The binder in this run covered a broad, largely hydrophobic surface of RutF, a flavin reductase of the DIM6/NTAB family from Pseudomonadota. That surface was built mainly from β-strands, bordered by helices and loops. The binder was a 71-residue miniprotein with five strands of its own.

Target sequence: MPPKLTVVLDKATSTRALVEGSGTFVIQVPTAAQLHLTHAVGTRSLADEPDKLARAGVELFAREGHDLPFVAGCSAWLACRLIPEPHNQNTYDLFIGEVVAAWADTRVFSDGHWHFENADPSLRSLHYIAGGQFYAIGESLTV

Starting binder: RLVAMSSADDDDGDRYRFYEDEDGDYQLVVTATQVSDSDGDLFDLDLTLTWYDEDGNERSSSLSAVALIIA

Predicted complex (target, then binder):
Amino acid sequence: MPPKLTVVLDKATSTRALVEGSGTFVIQVPTAAQLHLTHAVGTRSLADEPDKLARAGVELFAREGHDLPFVAGCSAWLACRLIPEPHNQNTYDLFIGEVVAAWADTRVFSDGHWHFENADPSLRSLHYIAGGQFYAIGESLTV
Amino acid sequence: RLVAMSSADDDDGDRYRFYEDEDGDYQLVVTATQVSDSDGDLFDLDLTLTWYDEDGNERSSSLSAVALIIA
């Protein structure tokens, strides 16, 4: 069985409408190098700005067997298919899906673990606070 | 099932793989919650991979990070 996933999608978003319409989507994990595109894409609606991806400098590619929008330069990608659960979706904004394929950049993921400490700092994951403020993941600490 | 893709420029095979065997004890738990934002595609992602190694020991790793969802 493919791995199962949950996503909470607000009723008012264009992303929810696209996921419900197509039944497929890609979860993208951007890097610190992609700070500006992450903010630009993540805070603007396609409904208001249909060319937002191009204006943010996003390069999309498809993978063999997966004609889905993959963002070049991310550290990981999850290709997902929606399992329709109308009650969960309508009542709780909860979407159940399955991961049909996943990839990660081996500069930051190997042997089942994430490793940012030995890679260029530009490959570190981002963490959003508010108002356009992000942190990159910090130094590795080991007990 | 999870499948890794390789780059012809970068390695001798797969660049990376999340893996689930249909008969194995692998799990991938993904939760994504939209960050407070009008109509944005920015999410808080929690990703946990759990598997059993060849000795039968449970292994686990996690990532919390922002993510984009594009459909």
């Amino acid at each position: 069985m493919p791995p199962k996933l949950t996503v909470v999608l607000d009723k008012a978003t264009s992303t929810r409408a696209l996921v419900e319409g197509s039944g497929t989507f890609v979860i993208q994990v951007p890097t610190a190098a992609q700070l500006h595109l992450t903010h630009a894409v993540g805070t603007r609606s396609l409904a208001d700005e249909p060319d937002k991806l191009a204006r943010a400098g996003v390069e999309l590619f498809a993978r063999e067997g997966h004609d889905l929008p993959f963002v070049a330069g991310c550290s990981a990608w999850l290709a997902c298919r929606l399992i329709p659960e109308p009650h969960n979706q309508n009542t709780y904004d909860l979407f159940i899906g399955e991961v049909v394929a996943a990839w990660a950049d081996t500069r930051v993921f190997s042997d089942g673990h994430w490793h940012f400490e030995n890679a260029d700092p530009s490959l570190r994951s981002l963490h959003y606070i508010a108002g356009g403020q992000f942190y990159a993941i910090g130094e590795s600490l080991t007990v | 099932r999870l499948v890794a893709m390789s780059s012809a420029d970068d390695d001798d095979g797969d660049r990376y793989r999340f893996y689930e065997d249909e008969d194995g004890d692998y799990q991938l738990v993904v939760t994504a919650t939209q960050v407070s934002d009008s109509d944005g595609d920015l999410f808080d992602l929690d990703l946990t991979l759990t598997w059993y190694d060849e000795d039968g020991n449970e292994r686990s790793s996690s990532l919390s990070a922002v993510a984009l969802i594009i459909a």

Every structure here was computed, and every verdict on binding came from a prediction about the interface, with nothing measured.

The first variant combined Ala4Tyr, Phe18His, Asp37Gln and Leu68His, and it scored below the starting design. On the binder's second strand, Phe18 had lain against the target's Leu78, Ala102 and Phe109, whereas histidine found no lasting partner. His68 kept the leucine's contacts but brought a polar ring beside the target's Val41. Either change may have contributed.

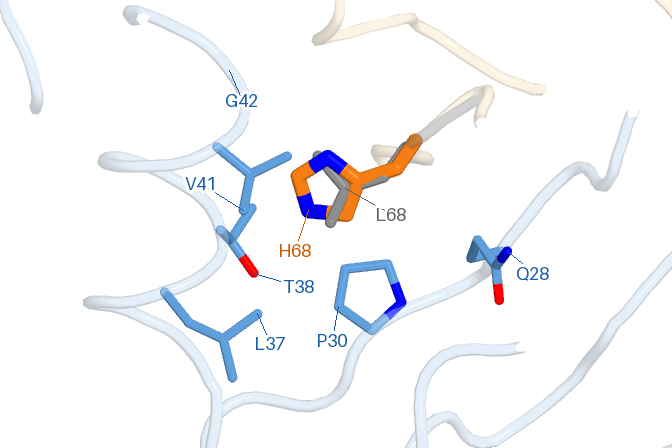
Leu68His near the target's Gln28, Thr38 and Val41, with the old side chain gray, the new one orange and target residues blue. In every panel, a dashed line is a polar contact in that particular model; some don't hold up in repeat predictions, and the text doesn't count them.

Leu2Tyr with Asp39Lys brought a predicted gain and became the running best. Tyr2 gave up the leucine's packing on the target's Pro3, Val99 and Ala101, while the loop lysine removed a likely repulsion from the target's Asp48. The binder's third strand also formed backbone hydrogen bonds with the target's Lys4. Neither edit could be credited separately.

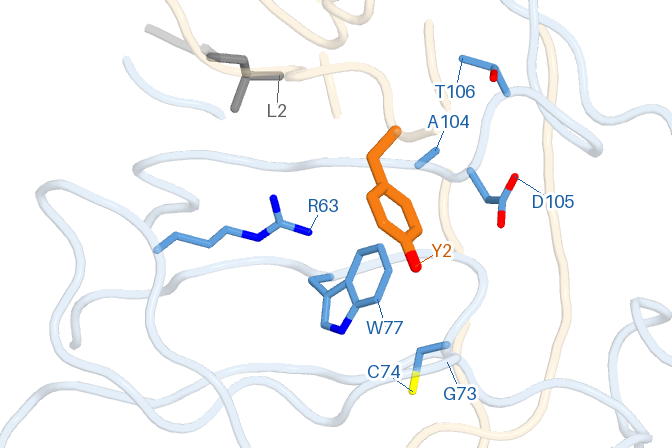
Leu2Tyr near the target's Trp77, Ala104 and Asp105, with the old binder laid onto the new pose.

Gln34Pro, on its own, scored above the running best and was carried forward. At the end of the binder's third strand, glutamine had hydrogen-bonded to the backbone of the target's Asp10. Proline rested on the target's Val8 instead, as did the binder's neighboring Thr33. A compact, rigid ring probably suited that nonpolar spot.

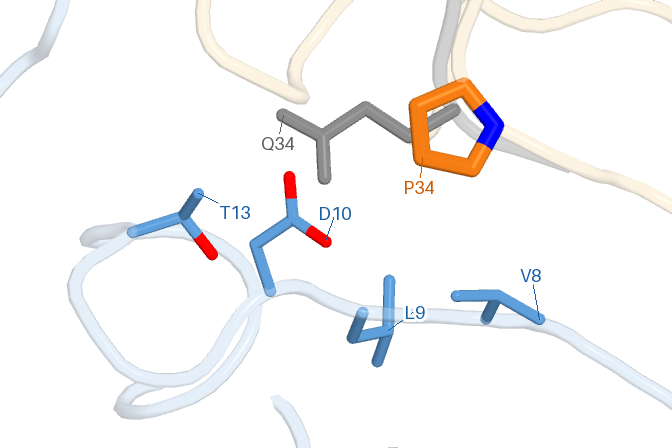
Gln34Pro beside the target's Val8 and Asp10.

Ser36Pro and Ile70Leu left the prediction about level, so neither was kept. The loop proline only grazed the target's Tyr128. Leu70 preserved the backbone bond to the target's Val26 and exchanged packing on Gln28 for Leu53, apparently an even trade.

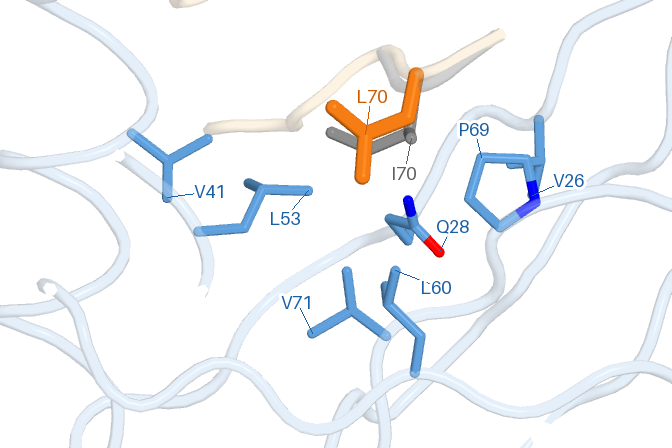
Ile70Leu among the target's Val26, Gln28, Leu53 and Pro69.

Met5Gln, Thr33Ser, Leu68Asn and Ile69Leu together produced a predicted loss. The binder's Met5 had bonded to the backbone of the target's Ala102 and packed against Trp103 and Phe109. Glutamine did neither, Ser33 let go of the target's Val8, and the pose shifted. Stripping away nonpolar surface plausibly outweighed Asn68's new hydrogen bond to the target's Thr38.

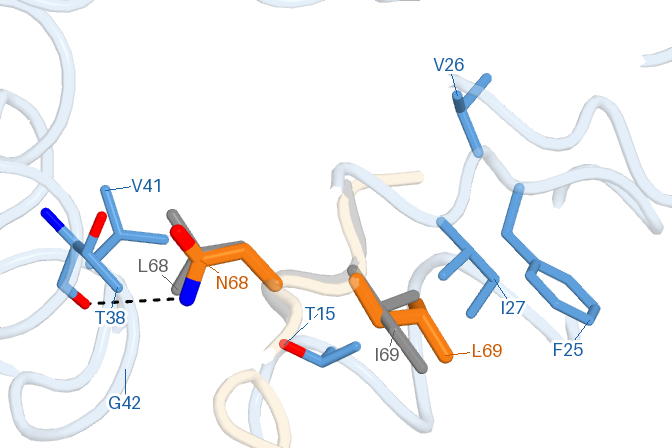
Leu68Asn and Ile69Leu near the target's Phe25, Ile27, Thr38 and Val41.

Ser6Val, Thr31Tyr, Ile69Phe and Ala71Phe scored below the running best. Both phenylalanines, at the binder's C-terminal end, reached more of the target, including Val7 and Val19. Between them, however, the binder's Ile70 lost its backbone bond to the target's Val26, suggesting that the extra bulk disturbed the strand pairing.

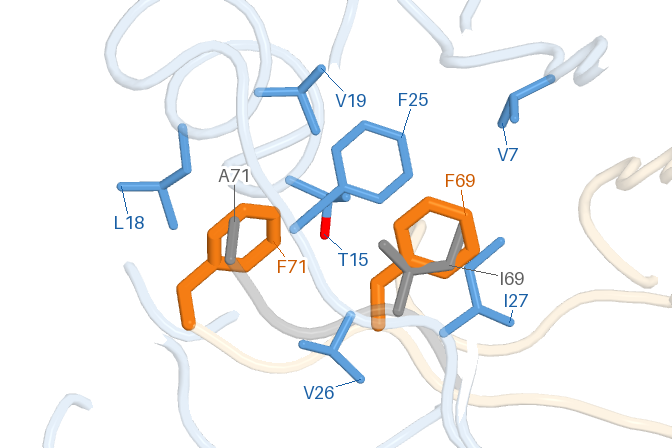
Ile69Phe and Ala71Phe near the target's Val7, Val19, Phe25 and Val26.

The single edit Ala67Glu caused a large predicted loss. In the binder's fifth strand, alanine had just brushed the target's Ile27, Gln28 and Pro30. Glutamate pressed against Ile27 with no salt bridge to offset its charge, a likely penalty in such oily surroundings. The binder's Ala32 also lost its backbone bond to the target's Val8.

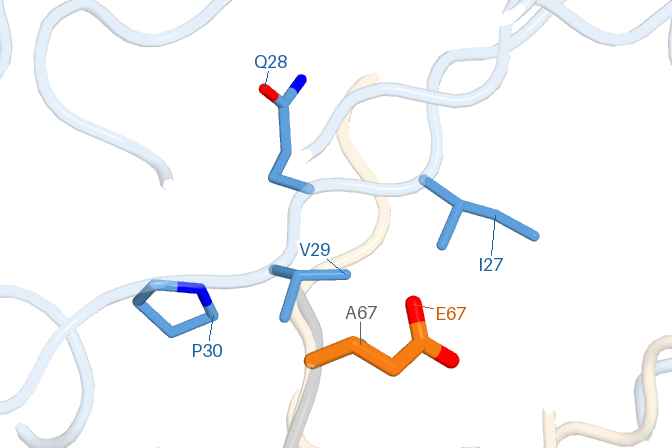
Ala67Glu beside the target's Ile27, Gln28 and Pro30.

With Ser6Tyr and Ala32Leu, the design fell below the running best. Tyr6 added packing on the target's Val100 and Ala101, and Leu32 reached Ile27. But the alanine's backbone bonds to the target's Thr6 and Val8 disappeared, as though the larger side chain had pried the strands apart.

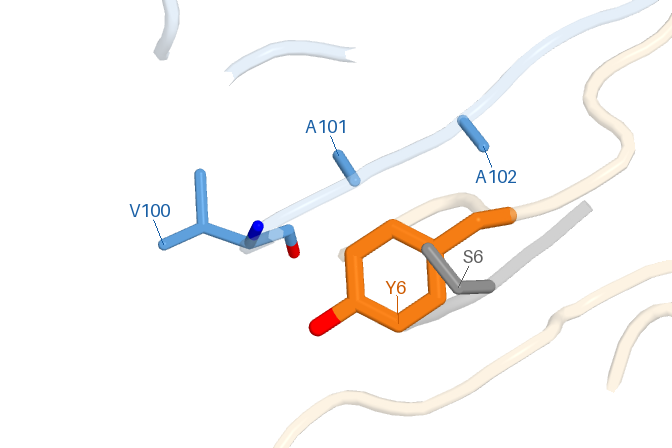
Ser6Tyr beside the target's Val100, Ala101 and Ala102.

Ala4His, Arg17Leu, Phe18Lys and Ile70Leu yielded a predicted gain, and all four entered the running best. His4 settled on the target's Trp103, which alanine had hardly reached, and the binder's Ser7 bonded to the backbone of the target's Val100. Leu17 made only glancing contact, Lys18 gave up the phenylalanine's remaining hold on the target's Ala102, and Leu70 again met Leu53. A better-seated first strand may explain the gain, though no edit was isolated.

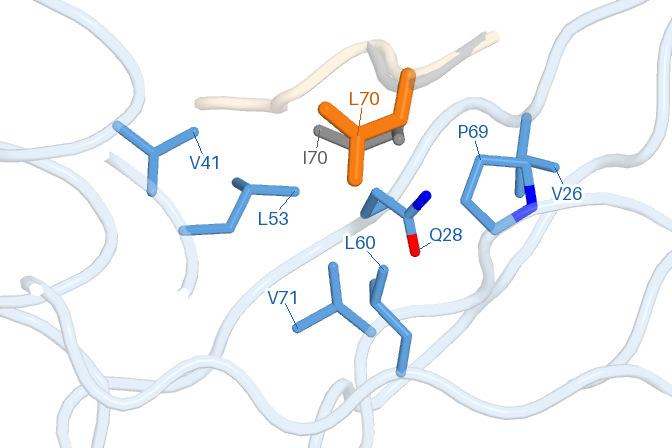
Ile70Leu near the target's Val26, Leu53 and Pro69.

Met5Phe alone made no real difference to the prediction and was dropped. The ring added packing on the target's Ala102 and Phe109 and kept the backbone bond to Ala102. Meanwhile, the binder's Val3 slipped off the target's Thr106, perhaps canceling any benefit.

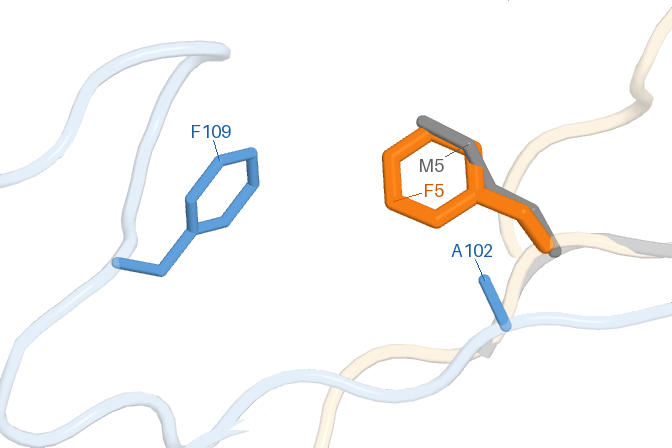
Met5Phe against the target's Ala102 and Phe109.

Leu28Pro, Asp37Asn, Asp41Glu and Trp51Gln scored far below the running best. The binder's Asp37 had by now formed hydrogen bonds with the target's Tyr128 and Gly131, and asparagine lost them. Gln51 abandoned the target's Gly112 and His113, and Pro28 left Val99, while Glu41 behaved like the aspartate. Losing several footholds at once probably explained the size of the drop.

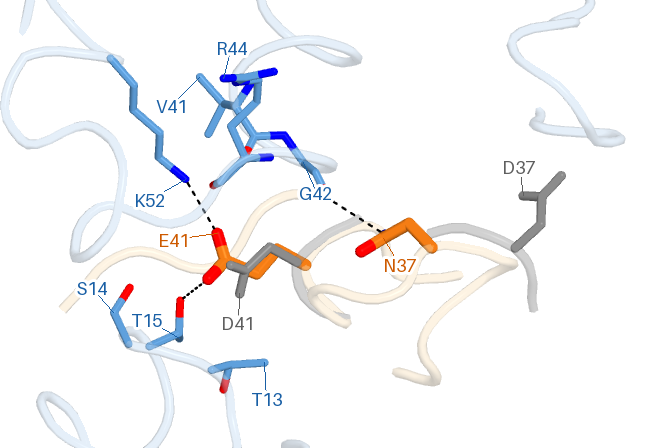
Asp41Glu and Asp37Asn near the target's Thr15, Gly42 and Arg44.

Arg1Thr, Ala32Tyr, Pro34Val and Val35Leu led to a large predicted loss. Thr1 added a hydrogen bond to the target's Thr106, and Val34 and Leu35 kept their predecessors' partners. With tyrosine at position 32, however, backbone bonds from the binder's third strand to the target's Lys4, Thr6 and Val8 vanished. As with leucine there, crowding was a likely cause.

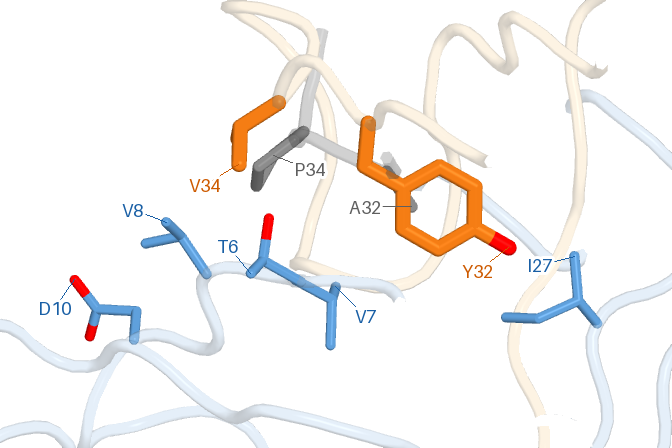
Ala32Tyr and Pro34Val along the target's Thr6, Val7 and Val8.

Val3Ile, Asp37Lys, Leu42Ala and Leu70Trp landed far below the running best. The complex could not be modelled with confidence, so there were no new contacts to interpret. The edits had removed the binder's hydrogen-bonding Asp37, trimmed a leucine lying on the target's Tyr128 and Phe134, and enlarged one beside Leu53. Any of these could have mattered.

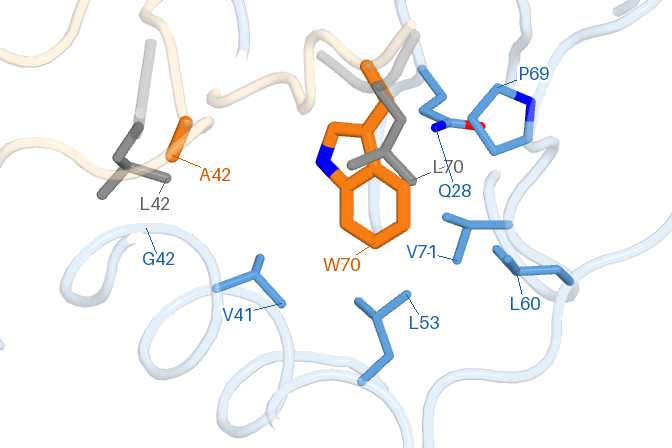
Leu70Trp and Leu42Ala, with the target's Val41, Gly42, Leu53 and Pro69.

Trp51Tyr by itself was a predicted loss. From the binder's fourth strand, tryptophan had covered Gly112 and His113 in a target loop, which tyrosine scarcely reached. The broader indole ring seemed necessary to span the gap, consistent with glutamine's earlier loss of contact.

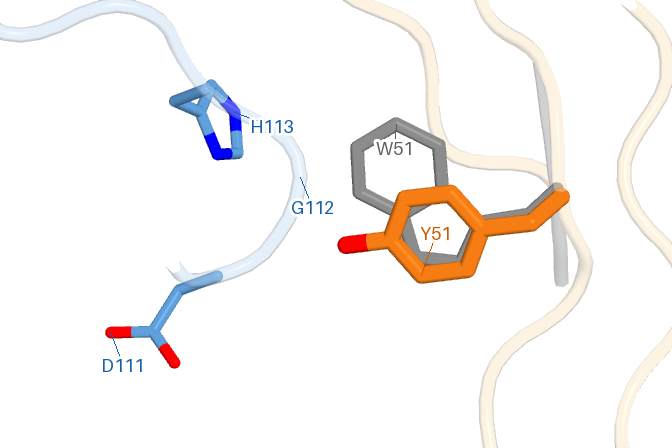
Trp51Tyr beside the target's Asp111, Gly112 and His113.

Met5Phe paired with Asp14Asn scored about even with the running best, which stayed in place. Phenylalanine again lay on the target's Ala102 and Phe109. The binder's position 14 only skimmed the target's Met1, charged or neutral, so it probably had little influence.

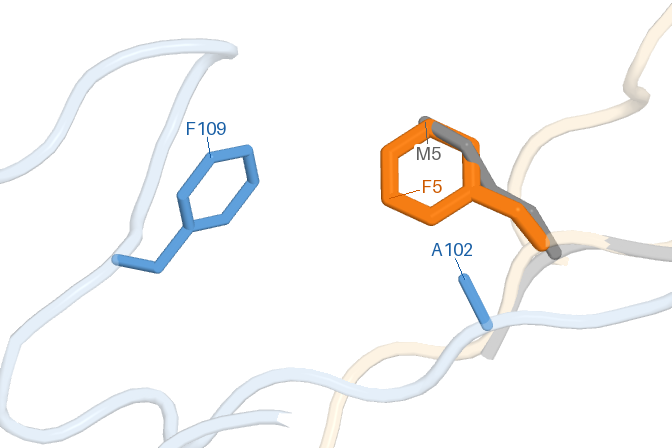
Met5Phe next to the target's Ala102 and Phe109.

Val3Tyr, Ser6Val, Leu63Trp and Ala71Ile came out as a predicted loss. The pose shifted, and the binder's first strand moved from the target's Ala104 and Phe109 toward Leu53 and Leu60. Trp63 traded the target's Phe116 for Ser125, while Ile71 kept the alanine's partners. The displaced strand was a plausible culprit.

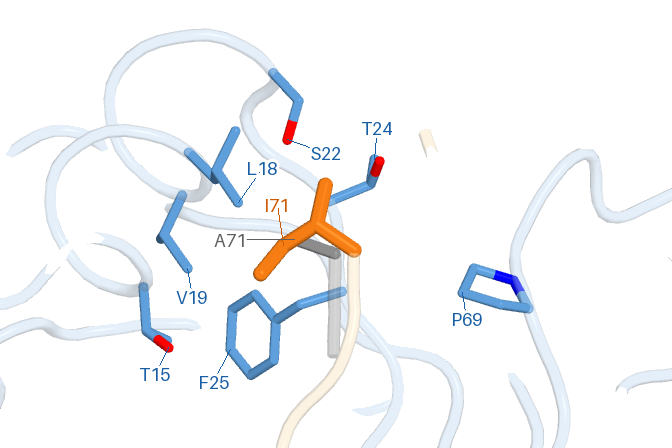
Ala71Ile against the target's Leu18, Val19 and Phe25.

Asp37His, Phe43Trp, Leu63Met and Leu68Gln scored below the running best. Trp43 gained a hydrogen bond to the backbone of the target's Val8, but His37 lost the hold on Tyr128 and Gly131. Met63 no longer reached the target's Phe116, and Gln68 kept its backbone bond to Gln28 without the leucine's packing on Thr38 and Val41. These losses presumably outweighed the new bond.

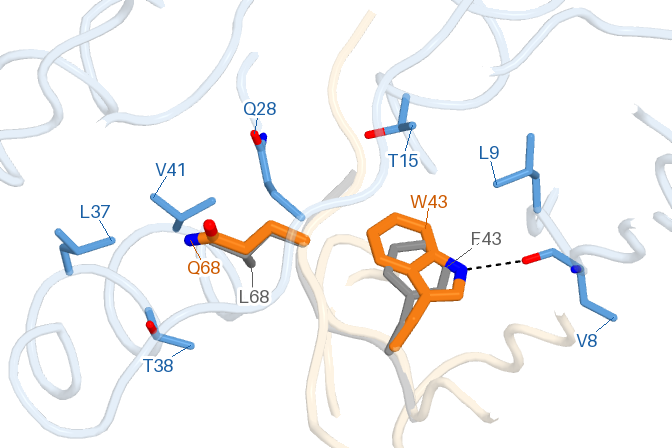
Leu68Gln and Phe43Trp near the target's Val8, Leu9, Gln28 and Val41.

The best design overall carried Leu2Tyr, Ala4His, Arg17Leu, Phe18Lys, Gln34Pro, Asp39Lys and Ile70Leu. It scored far above the start, with a confidently predicted interface.

Final binder: RYVHMSSADDDDGDRYLKYEDEDGDYQLVVTATPVSDSKGDLFDLDLTLTWYDEDGNERSSSLSAVALILA

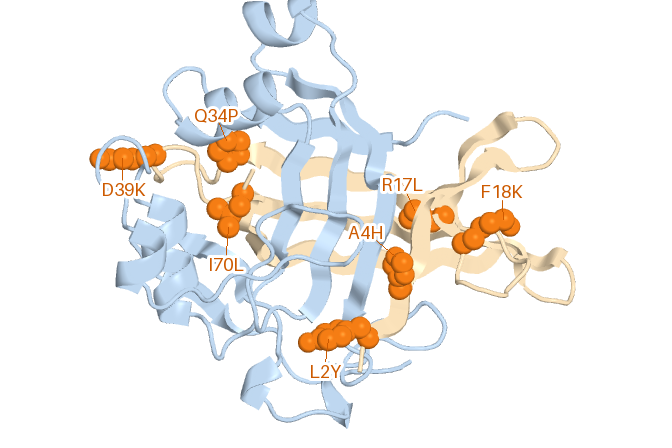
The whole final complex, with the target pale blue, the binder pale orange and side chains that differ from the start as orange spheres.

For this target, the predictions favored a binder that paired its backbone with several target strands. Binder positions 3, 5 and 7 ran along the target's Ala104, Ala102 and Val100, positions 30 and 32 along Lys4 to Val8, and positions 66, 68 and 70 along Leu126, Gln28 and Val26. Added packing did not pay when those bonds broke.

Among the binder's side chains, single edits supported proline at 34, tryptophan at 51 and alanine over glutamate at 67, with methionine or phenylalanine equally acceptable at 5. Combined edits pointed, less firmly, to a small residue at 32, a hydrogen-bonding aspartate at 37, and medium-sized hydrophobic residues at 3, 42, 63 and 68 to 70. The predictions argued against bulk where strands paired closely, polar replacements for well-packed leucines, and an unpartnered charge beside the target's Ile27.